The target is GDP-mannose pyrophosphatase from a Myxococcales bacterium, or possibly one domain of it. The site spans a helix rich in charged residues, nearby strands and their flanking loops.

Target sequence: MDEPIQGRRSTQSDPPHGLPHEVLWTERRFAVHRVQLPLRGGQREPRALLVHPGAVVMLALLDEERVVLIRNHRWTVDRVLLELPAGTCEPDEPPIEGAARELMEETGYRADRIEALPGFWAAPGTSTEWMHVFEATELSWVGQALEADERIEPVILNQSQIRQALQSGEIADAKSIAVLSRWLIGRESTPL

Starting nanobody (VHH): QVQLQESGGGLVQPGGSLRLSCAASGSIKELRWMGWYRQDPGKGRELVALIGISGRKYYAGSVKGRFTISRDNAKNTVYLEMSSLKPEDTAVYYCNALLIISVNVARWFWGQGTQVTVSS

Computed backbone of the complex, before any changes:
């Protein structure tokens, strides 16, 4: 649990690759680098890379059966997706603190207990984004605090509904598929 | 153990002001968020205000413009300046704080609550 979770952050200005690069573009949430990738034979070829500060994703459990998800309008694909609550890591904010904050803001639930789970790379072929995963329990309703550009509605699903939504493709968000599938696998070896 | 001690509650007339304080003590390294919730009898707790260690603030809509949250990081103390108080502000006010126990675990801790009563 320790090593895969800790030390897997990168920042927009401190990419993990260590290669010669040019910063092409910087936004609030990420930067685009042109990286000089060494090829076999000693030549270098430019590649675009999205350098991302990382993100948090929260498995928020109301109880042993019910999970808090969100219906989130993703402008990038113009779809309402069924997702776990998640957010981009902020500078000088430990990921576990970001998890607590983002969960409250997006779902209206505050978790009195938050524990790290194993993380994963979101899309390592094009991005440095690391997904920090947290289990959030002891939830209470405190109300949402959405940003002006967010269209997010919380929804509560039980294990059977989640299994069905994964099988049908209703859940089509990669981080949500990964975390929920891990959760279900763990439950099959531990009776309710 | 972390302990939160509220003070400053009491009886006040409509339109009056109060200042709540909450000091944290015990085995603490750093409180990342501190804040105030309130609770009417028979209802759940509702957010009043939160303040992060960096100074980022959140207010419930019902108190925005009337209440001001601040903190003294050296004293691990959070304050709530309440002005233009209304009878609907009557509640038990609870201090809370987010403690990062380790890189893998965080918890919110709650105080015991302090009564604020707004009536003529």
């Amino acid at each position: 649990m320790d090593e895969p979770i800790q030390g897997r952050r990168s920042t927009q200005s401190d990419p993990p690759h260590g290669l010669p690069h040019e910063v092409l573009w910087t936004e609030r949430r990420f930067a685009v680098h042109r990286v000089q990738l060494p090829l076999r034979g000693g030549q270098r070829e430019p590649r675009a890379l999205l350098v991302h500060p990382g993100a948090v994703v929260m498995l928020a459990l109301l109880d042993e059966e019910r999970v808090v998800l969100i219906r989130n309008h993703r402008w990038t694909v113009d779809r309402v997706l069924l997702e776990l609550p998640a957010g981009t890591c902020e500078p000088d904010e430990p990921p576990i603190e970001g998890a607590a904050r983002e969960l409250m803001e997006e779902t209206g639930y505050r978790a009195d207990r938050i524990e790290a789970l194993p993380g994963f790379w979101a899309a390592p072929g094009t991005s440095t984004e690391w997904m920090h995963v947290f289990e959030a329990t002891e939830l209470s309703w405190v109300g949402q605090a959405l940003e002006a550009d967010e269209r997010i509605e919380p929804v509560i699903l039980n294990q059977s509904q989640i299994r069905q939504a994964l099988q049908s493709g209703e859940i089509a968000d990669a981080k949500s598929i990964a975390v929920l599938s891990r959760w279900l696998i763990g439950r099959e070896s531990t009776p309710l | 153990q972390v302990q939160l001690q509220e003070s400053g509650g009491g009886l006040v007339q409509p339109g009056g002001s109060l200042r709540l304080s909450c000091a944290a003590s015990g085995s603490i390294k750093e409180l990342r968020w501190m804040g105030w919730y309130r609770q009417d009898p028979g209802k759940g707790r509702e957010l009043v205000a939160l303040i992060g260690i960096s100074g980022r603030k959140y207010y419930a809509g019902s108190v925005k413009g009337r209440f001001t949250i601040s903190r003294d990081n050296a004293k691990n103390t959070v304050y709530l300046e309440m002005s233009s108080l209304k009878p609907e502000d009557t509640a038990v006010y609870y201090c809370n704080a987010l403690l990062i126990i380790s890189v893998n675990v965080a918890r919110w801790f709650w105080g015991q609550g302090t009564q604020v009563t707004v009536s003529s």

All structures and outcomes here come from computation, with no affinity measured. Numbering is sequential along each chain, rather than by an antibody scheme. Residues are the binder's unless identified as the target's.

## Positions 32, 33 and 108

What happens with asparagine in place of Arg32, arginine in place of Trp33 and lysine in place of Trp108?

Predicted affinity falls sharply, and the mutant has no reliable pose. In the starting design, which remains the running best, Arg32 and Trp33 in CDR1 engage target Glu97, while Trp108 in CDR3 lies against target Arg110 and Asp112. No single mutation can be blamed.

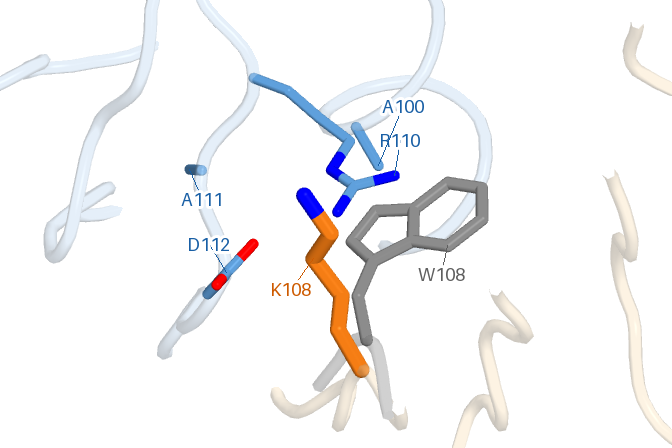
Lysine (orange) in place of Trp108 (gray), overlaid on the earlier pose near target Arg110 and Asp112 (blue). Dashes in these pictures mark polar contacts in a single prediction; the discussion ignores those that don't recur across predictions.

## Position 33

How does threonine in place of Trp33 fare alone?

It ranks far lower, without a dependable pose. Tryptophan hydrogen-bonds to target Glu97 and covers both it and target Arg101, a surface probably too broad for threonine.

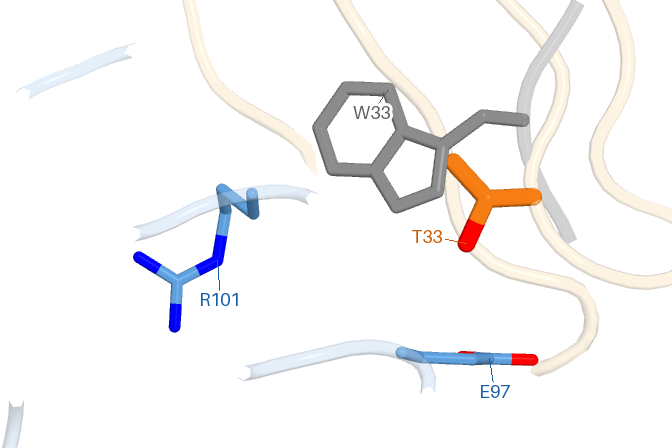
Threonine in place of Trp33, near target Glu97 and Arg101.

## Positions 32 and 104

What follows from serine in place of Arg32 and arginine in place of Asn104?

Computed binding goes down steeply, and placement becomes uncertain. Serine cannot reproduce Arg32's salt bridge to target Glu97, and a long arginine might disturb the backbone pairing of CDR3's Asn104 with target Ala116. Either could matter.

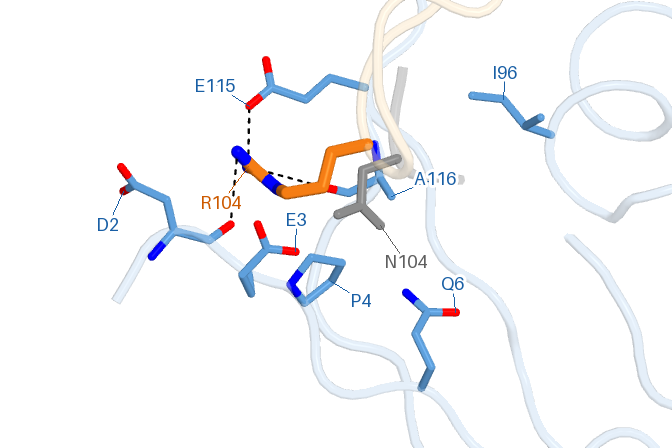
Arginine in place of Asn104, near target Glu115 and Ala116.

## Positions 58 and 98

What about histidine in place of Tyr58 and glutamine in place of Leu98?

This mutant is a much poorer predicted binder, with no convincing pose. Tyr58 in CDR2 hydrogen-bonds to target Glu105, and Leu98 in CDR3 rests against target Glu97. Histidine's shorter reach or glutamine's polarity may weaken these helix contacts.

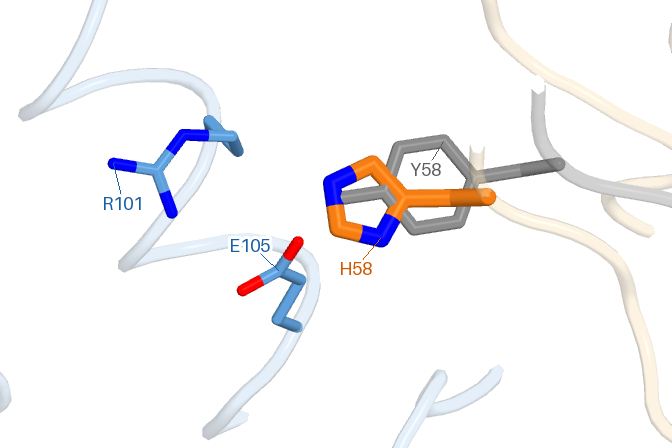
Histidine in place of Tyr58, near target Arg101 and Glu105.

## Positions 56, 104 and 106

What is the effect of aspartate in place of both Arg56 and Asn104, with asparagine in place of Ala106?

Predicted affinity decreases greatly, leaving the pose unresolved. Arg56 in CDR2 forms a salt bridge with target Glu90, which aspartate would tend to repel. Ala106 in CDR3 sits against target Ile96, where asparagine may fit poorly. The effects cannot be separated.

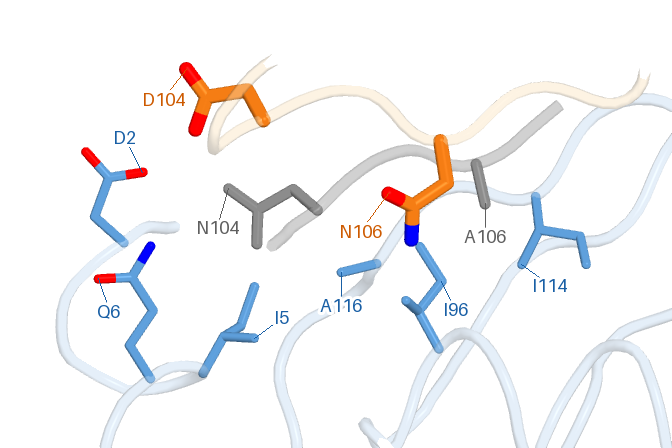
Aspartate in place of Asn104 and asparagine in place of Ala106, overlaid on the earlier pose near target Ile96, Ile114 and Ala116.

## Position 108

How does alanine in place of Trp108 compare?

Computed binding goes up, making this the running best. Alanine keeps the backbone hydrogen bond and packing with target Asp112. Both position 108 and framework Trp110 stop packing against target Arg110, while Tyr58 gains contact with target Met104. The backbone pairing seems to matter more than the ring, whose removal may let the binder settle differently.

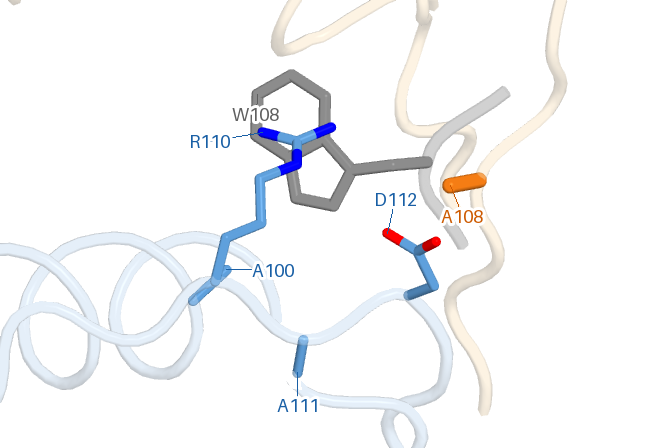
Alanine in place of Trp108, near target Arg110 and Asp112.

## Position 33 with Ala108

With Ala108 present, what does threonine in place of Trp33 do?

The mutant ranks lower. Threonine hydrogen-bonds to target Glu97, but tryptophan's packing across target Glu97, Arg101 and Met104 disappears. One polar contact apparently cannot replace that coverage.

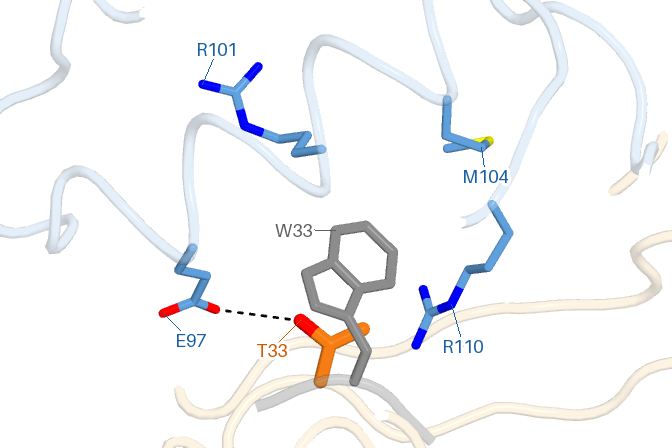
Threonine in place of Trp33, near target Glu97, Arg101 and Met104.

## Positions 53, 104 and 107

What comes of lysine in place of both Ile53 and Arg107, with isoleucine in place of Asn104?

Predicted affinity falls. Lys53 in CDR2 gains a hydrogen bond to the backbone of target Asp92, and Ile104 preserves the pairing with target Ala116. In CDR3, however, Lys107 gives up arginine's packing on target Arg113 and only grazes target Asp112, which may contribute to the decline.

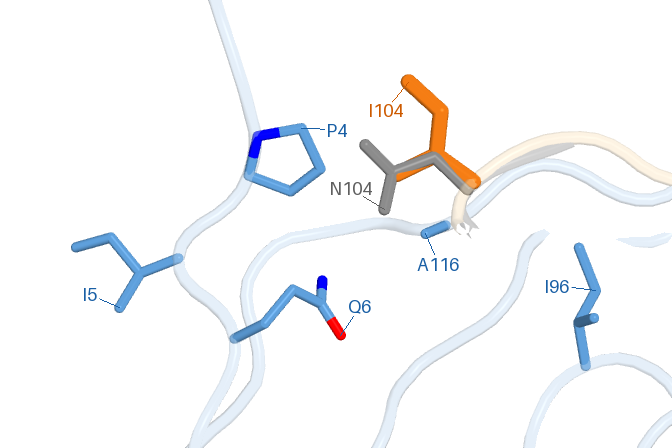
Isoleucine in place of Asn104, near target Ile5 and Ala116.

## Positions 104 and 107

Does aspartate in place of Asn104, with tyrosine in place of Arg107, make a difference?

Computed binding is essentially unchanged, so the Ala108 mutant stays the running best. Asp104 still pairs with target Ala116, Tyr107 lies against target Arg113 without the like charge, and Val105 gains contact with target Glu115. Keeping the backbone bond and packing may be what counts.

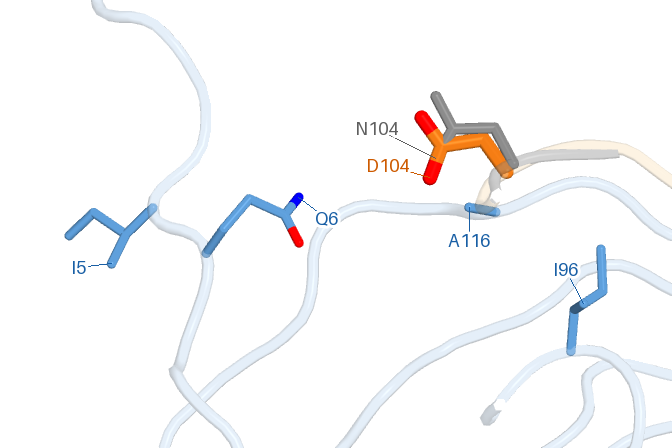
Aspartate in place of Asn104, near target Ile5 and Ala116.

## Positions 32, 97 and 104

What results from valine in place of both Arg32 and Asn104, with arginine in place of Ala97?

Predicted affinity increases, and all three mutations carry forward. Val32 trades a salt bridge for packing on target Ile96 while still touching target Glu97. Val104 adds contacts with target Asp2 and Glu115, and Arg97 in CDR3 has no lasting partner. The pose shifts, costing Arg56 its bridge to target Glu90 but bringing Ile53 against target Pro94 and its backbone to target Glu97. This closer CDR2 fit may help, though no mutation is isolated.

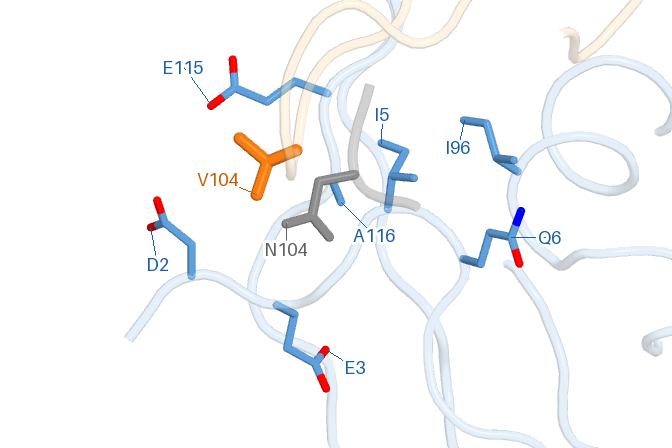
Valine in place of Asn104, near target Asp2, Glu115 and Ala116.

## Position 101

Where does phenylalanine in place of Ile101 rank?

It ranks far lower and yields no trustworthy pose. This CDR3 isoleucine has no steady contact with the target, so the contacts do not explain the result.

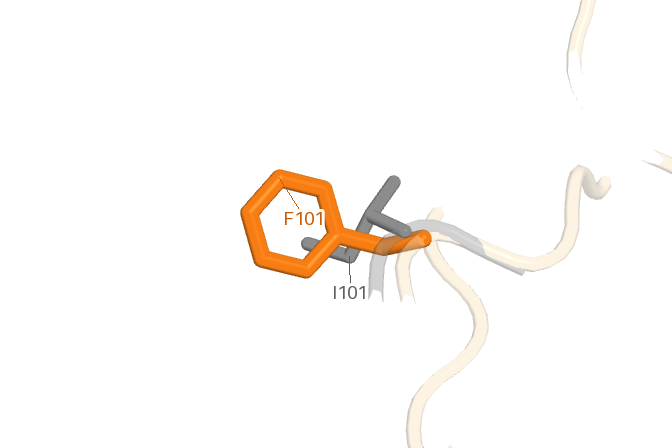
Phenylalanine in place of Ile101, with no target residue close enough to draw.

## Positions 32, 96 and 104

What happens with arginine in place of Val32, aspartate in place of Asn96 and asparagine in place of Val104?

Computed binding goes down sharply. Arg32 regains its salt bridge to target Glu97, Asp96 in CDR3 forms one with target Arg110, and Asn104 keeps the backbone pairing. Yet the pose shifts, and Ile53 and Ser54 lose their backbone hydrogen bonds to target Glu97, perhaps outweighing the gains.

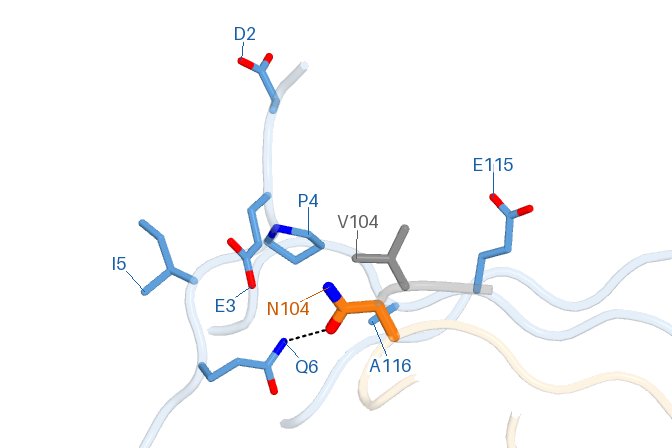
Asparagine in place of Val104, near target Glu115 and Ala116.

## Positions 32 and 96

And with only arginine in place of Val32 and aspartate in place of Asn96?

The result is a far poorer predicted binder whose pose is uncertain. Val32's fit against target Ile96 and Glu97 may be hard for arginine to match, but the two mutations remain entangled.

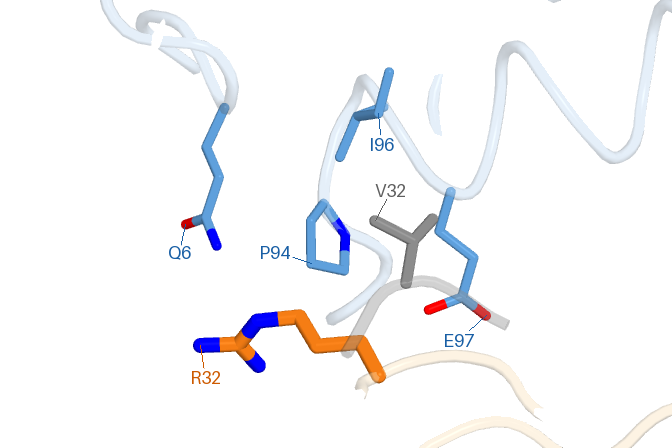
Arginine in place of Val32, overlaid on the earlier pose near target Ile96 and Glu97.

## Positions 54 and 100

How do asparagine in place of Ser54 and threonine in place of Ile100 fare?

Predicted affinity falls steeply, and no clear pose emerges. Ser54 in CDR2 hydrogen-bonds to target Glu97 through both backbone and side chain, while Ile100 in CDR3 meets target Ile5. The mutations may spoil the first geometry, the second hydrophobic contact, or both.

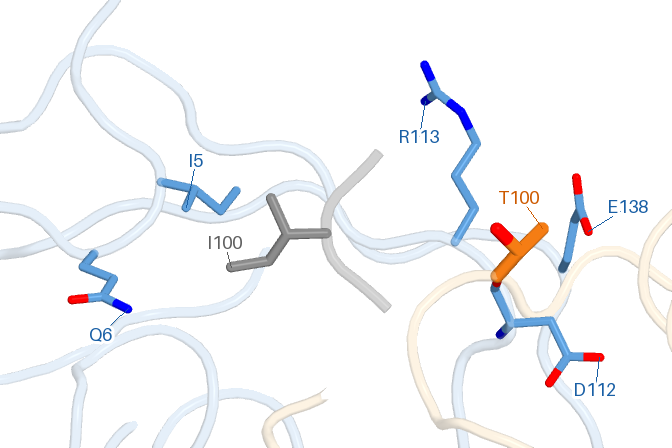
Threonine in place of Ile100, overlaid on the earlier pose near target Ile5 and Gln6.

## Positions 32, 54 and 104

What about arginine in place of Val32, glycine in place of Ser54 and asparagine in place of Val104?

This mutant ranks much lower. Arg32 bridges to target Glu97 and Asn104 stays paired with target Ala116, but as the pose shifts, Gly54 and Trp33 both lose hold of that glutamate. The salt bridge seems a poor exchange for those contacts.

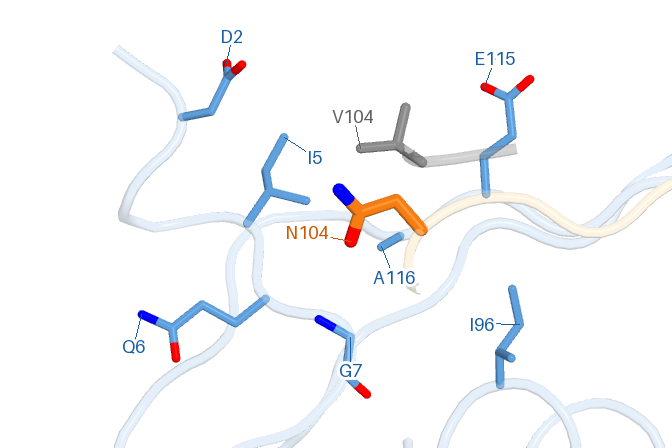
Asparagine in place of Val104, near target Glu115 and Ala116.

## Positions 96 and 104

What do aspartate in place of Asn96 and asparagine in place of Val104 do together?

Predicted affinity rises, giving a new running best. Asp96, where asparagine had no steady partner, forms a salt bridge with target Arg110. Asn104 sheds valine's packing but keeps the backbone bond, and framework Leu47 gains a backbone bond with target Val142. The same pair ranks far lower alongside Arg32, which implicates that arginine in the earlier drop.

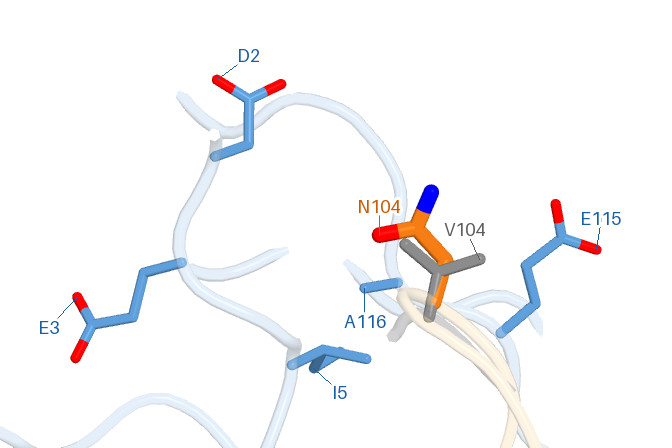
Asparagine in place of Val104, near target Asp2, Glu115 and Ala116.

## Positions 56, 103 and 105

What follows from leucine in place of Arg56, aspartate in place of Val103 and threonine in place of Val105?

Computed binding goes down by a wide margin. Leu56 loses arginine's contacts with target Glu90, Pro91 and Glu93. In CDR3, Asp103 leaves target Pro4 and Ile5, and Thr105 merely brushes target Arg113 and Glu115, where valine packs. Leucine probably suits the acidic loop poorly, and the polar replacements may loosen CDR3.

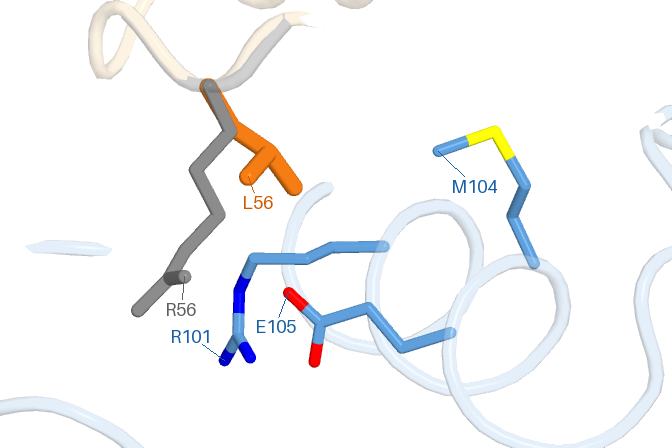
Leucine in place of Arg56, with the earlier binder overlaid on the new pose, near target Arg101 and Glu105.

## Positions 33 and 50

How does threonine in place of Trp33 fare with tryptophan in place of Leu50?

The mutant is a better predicted binder, and both mutations are kept. Thr33 makes only glancing contact, but Trp50 in CDR2 spans target Glu97, Arg101 and Met104, where leucine reaches only the methionine. Since threonine alone ranks lower in earlier designs, the new ring plausibly takes over the old one's job, with threonine leaving it room.

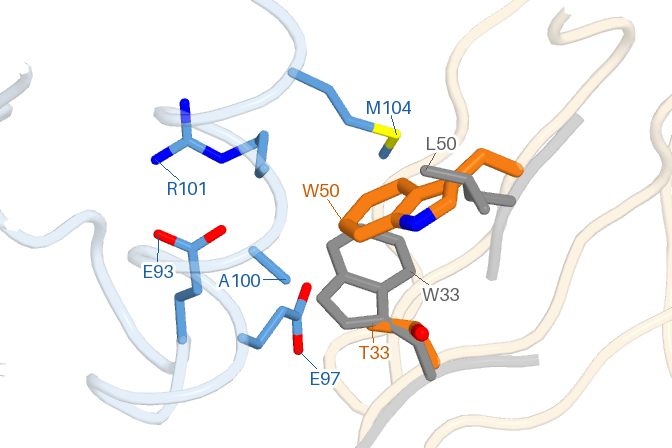
Threonine in place of Trp33 and tryptophan in place of Leu50, near target Glu97, Arg101 and Met104.

## What the target wants

That last mutant is the best overall, ranking far higher than the start, with a confidently predicted interface.

Final sequence: QVQLQESGGGLVQPGGSLRLSCAASGSIKELVTMGWYRQDPGKGRELVAWIGISGRKYYAGSVKGRFTISRDNAKNTVYLEMSSLKPEDTAVYYCDRLLIISVNVARAFWGQGTQVTVSS

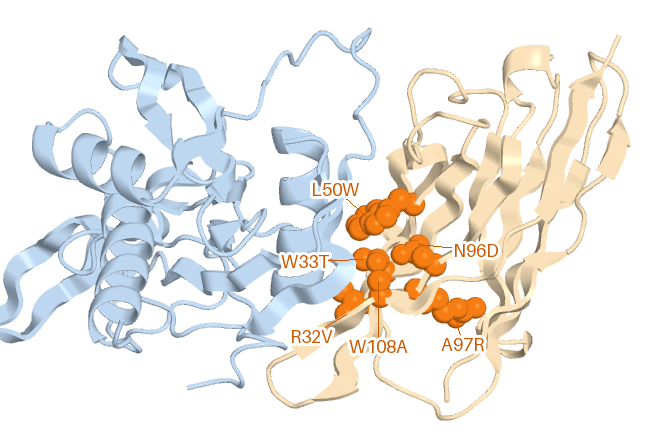
The final complex, with the target pale blue, the binder pale orange and side chains that differ from the start as orange spheres.

On the target's helix, the predictions favor one large aromatic side chain over Glu97, Arg101 and Met104, best supplied here by binder Trp50 paired with Thr33. They also favor compact, hydrophobic Val32 against target Ile96, with Ile53 and Ser54 hydrogen-bonding to target Glu97 and Tyr58 meeting target Arg101. In the best design, Arg56 complements target Glu90, and Asp96 complements target Arg110, which framework Tyr37 and Trp110 also engage.

Along the target's strand, the predictions favor backbone pairing of binder positions 104, 106 and 108 with target Ala116, Ile114 and Asp112. Position 104 keeps its bond with several side chains, while alanine outranks tryptophan at 108. Val105 and Arg107 add packing on target Arg113.

The predictions argue against removing the aromatic cover without replacing it, restoring Arg32 once the pose has shifted, and putting phenylalanine at 101. Replacing Ser54 or Arg56 also looks risky, though those mutations appear only in combinations.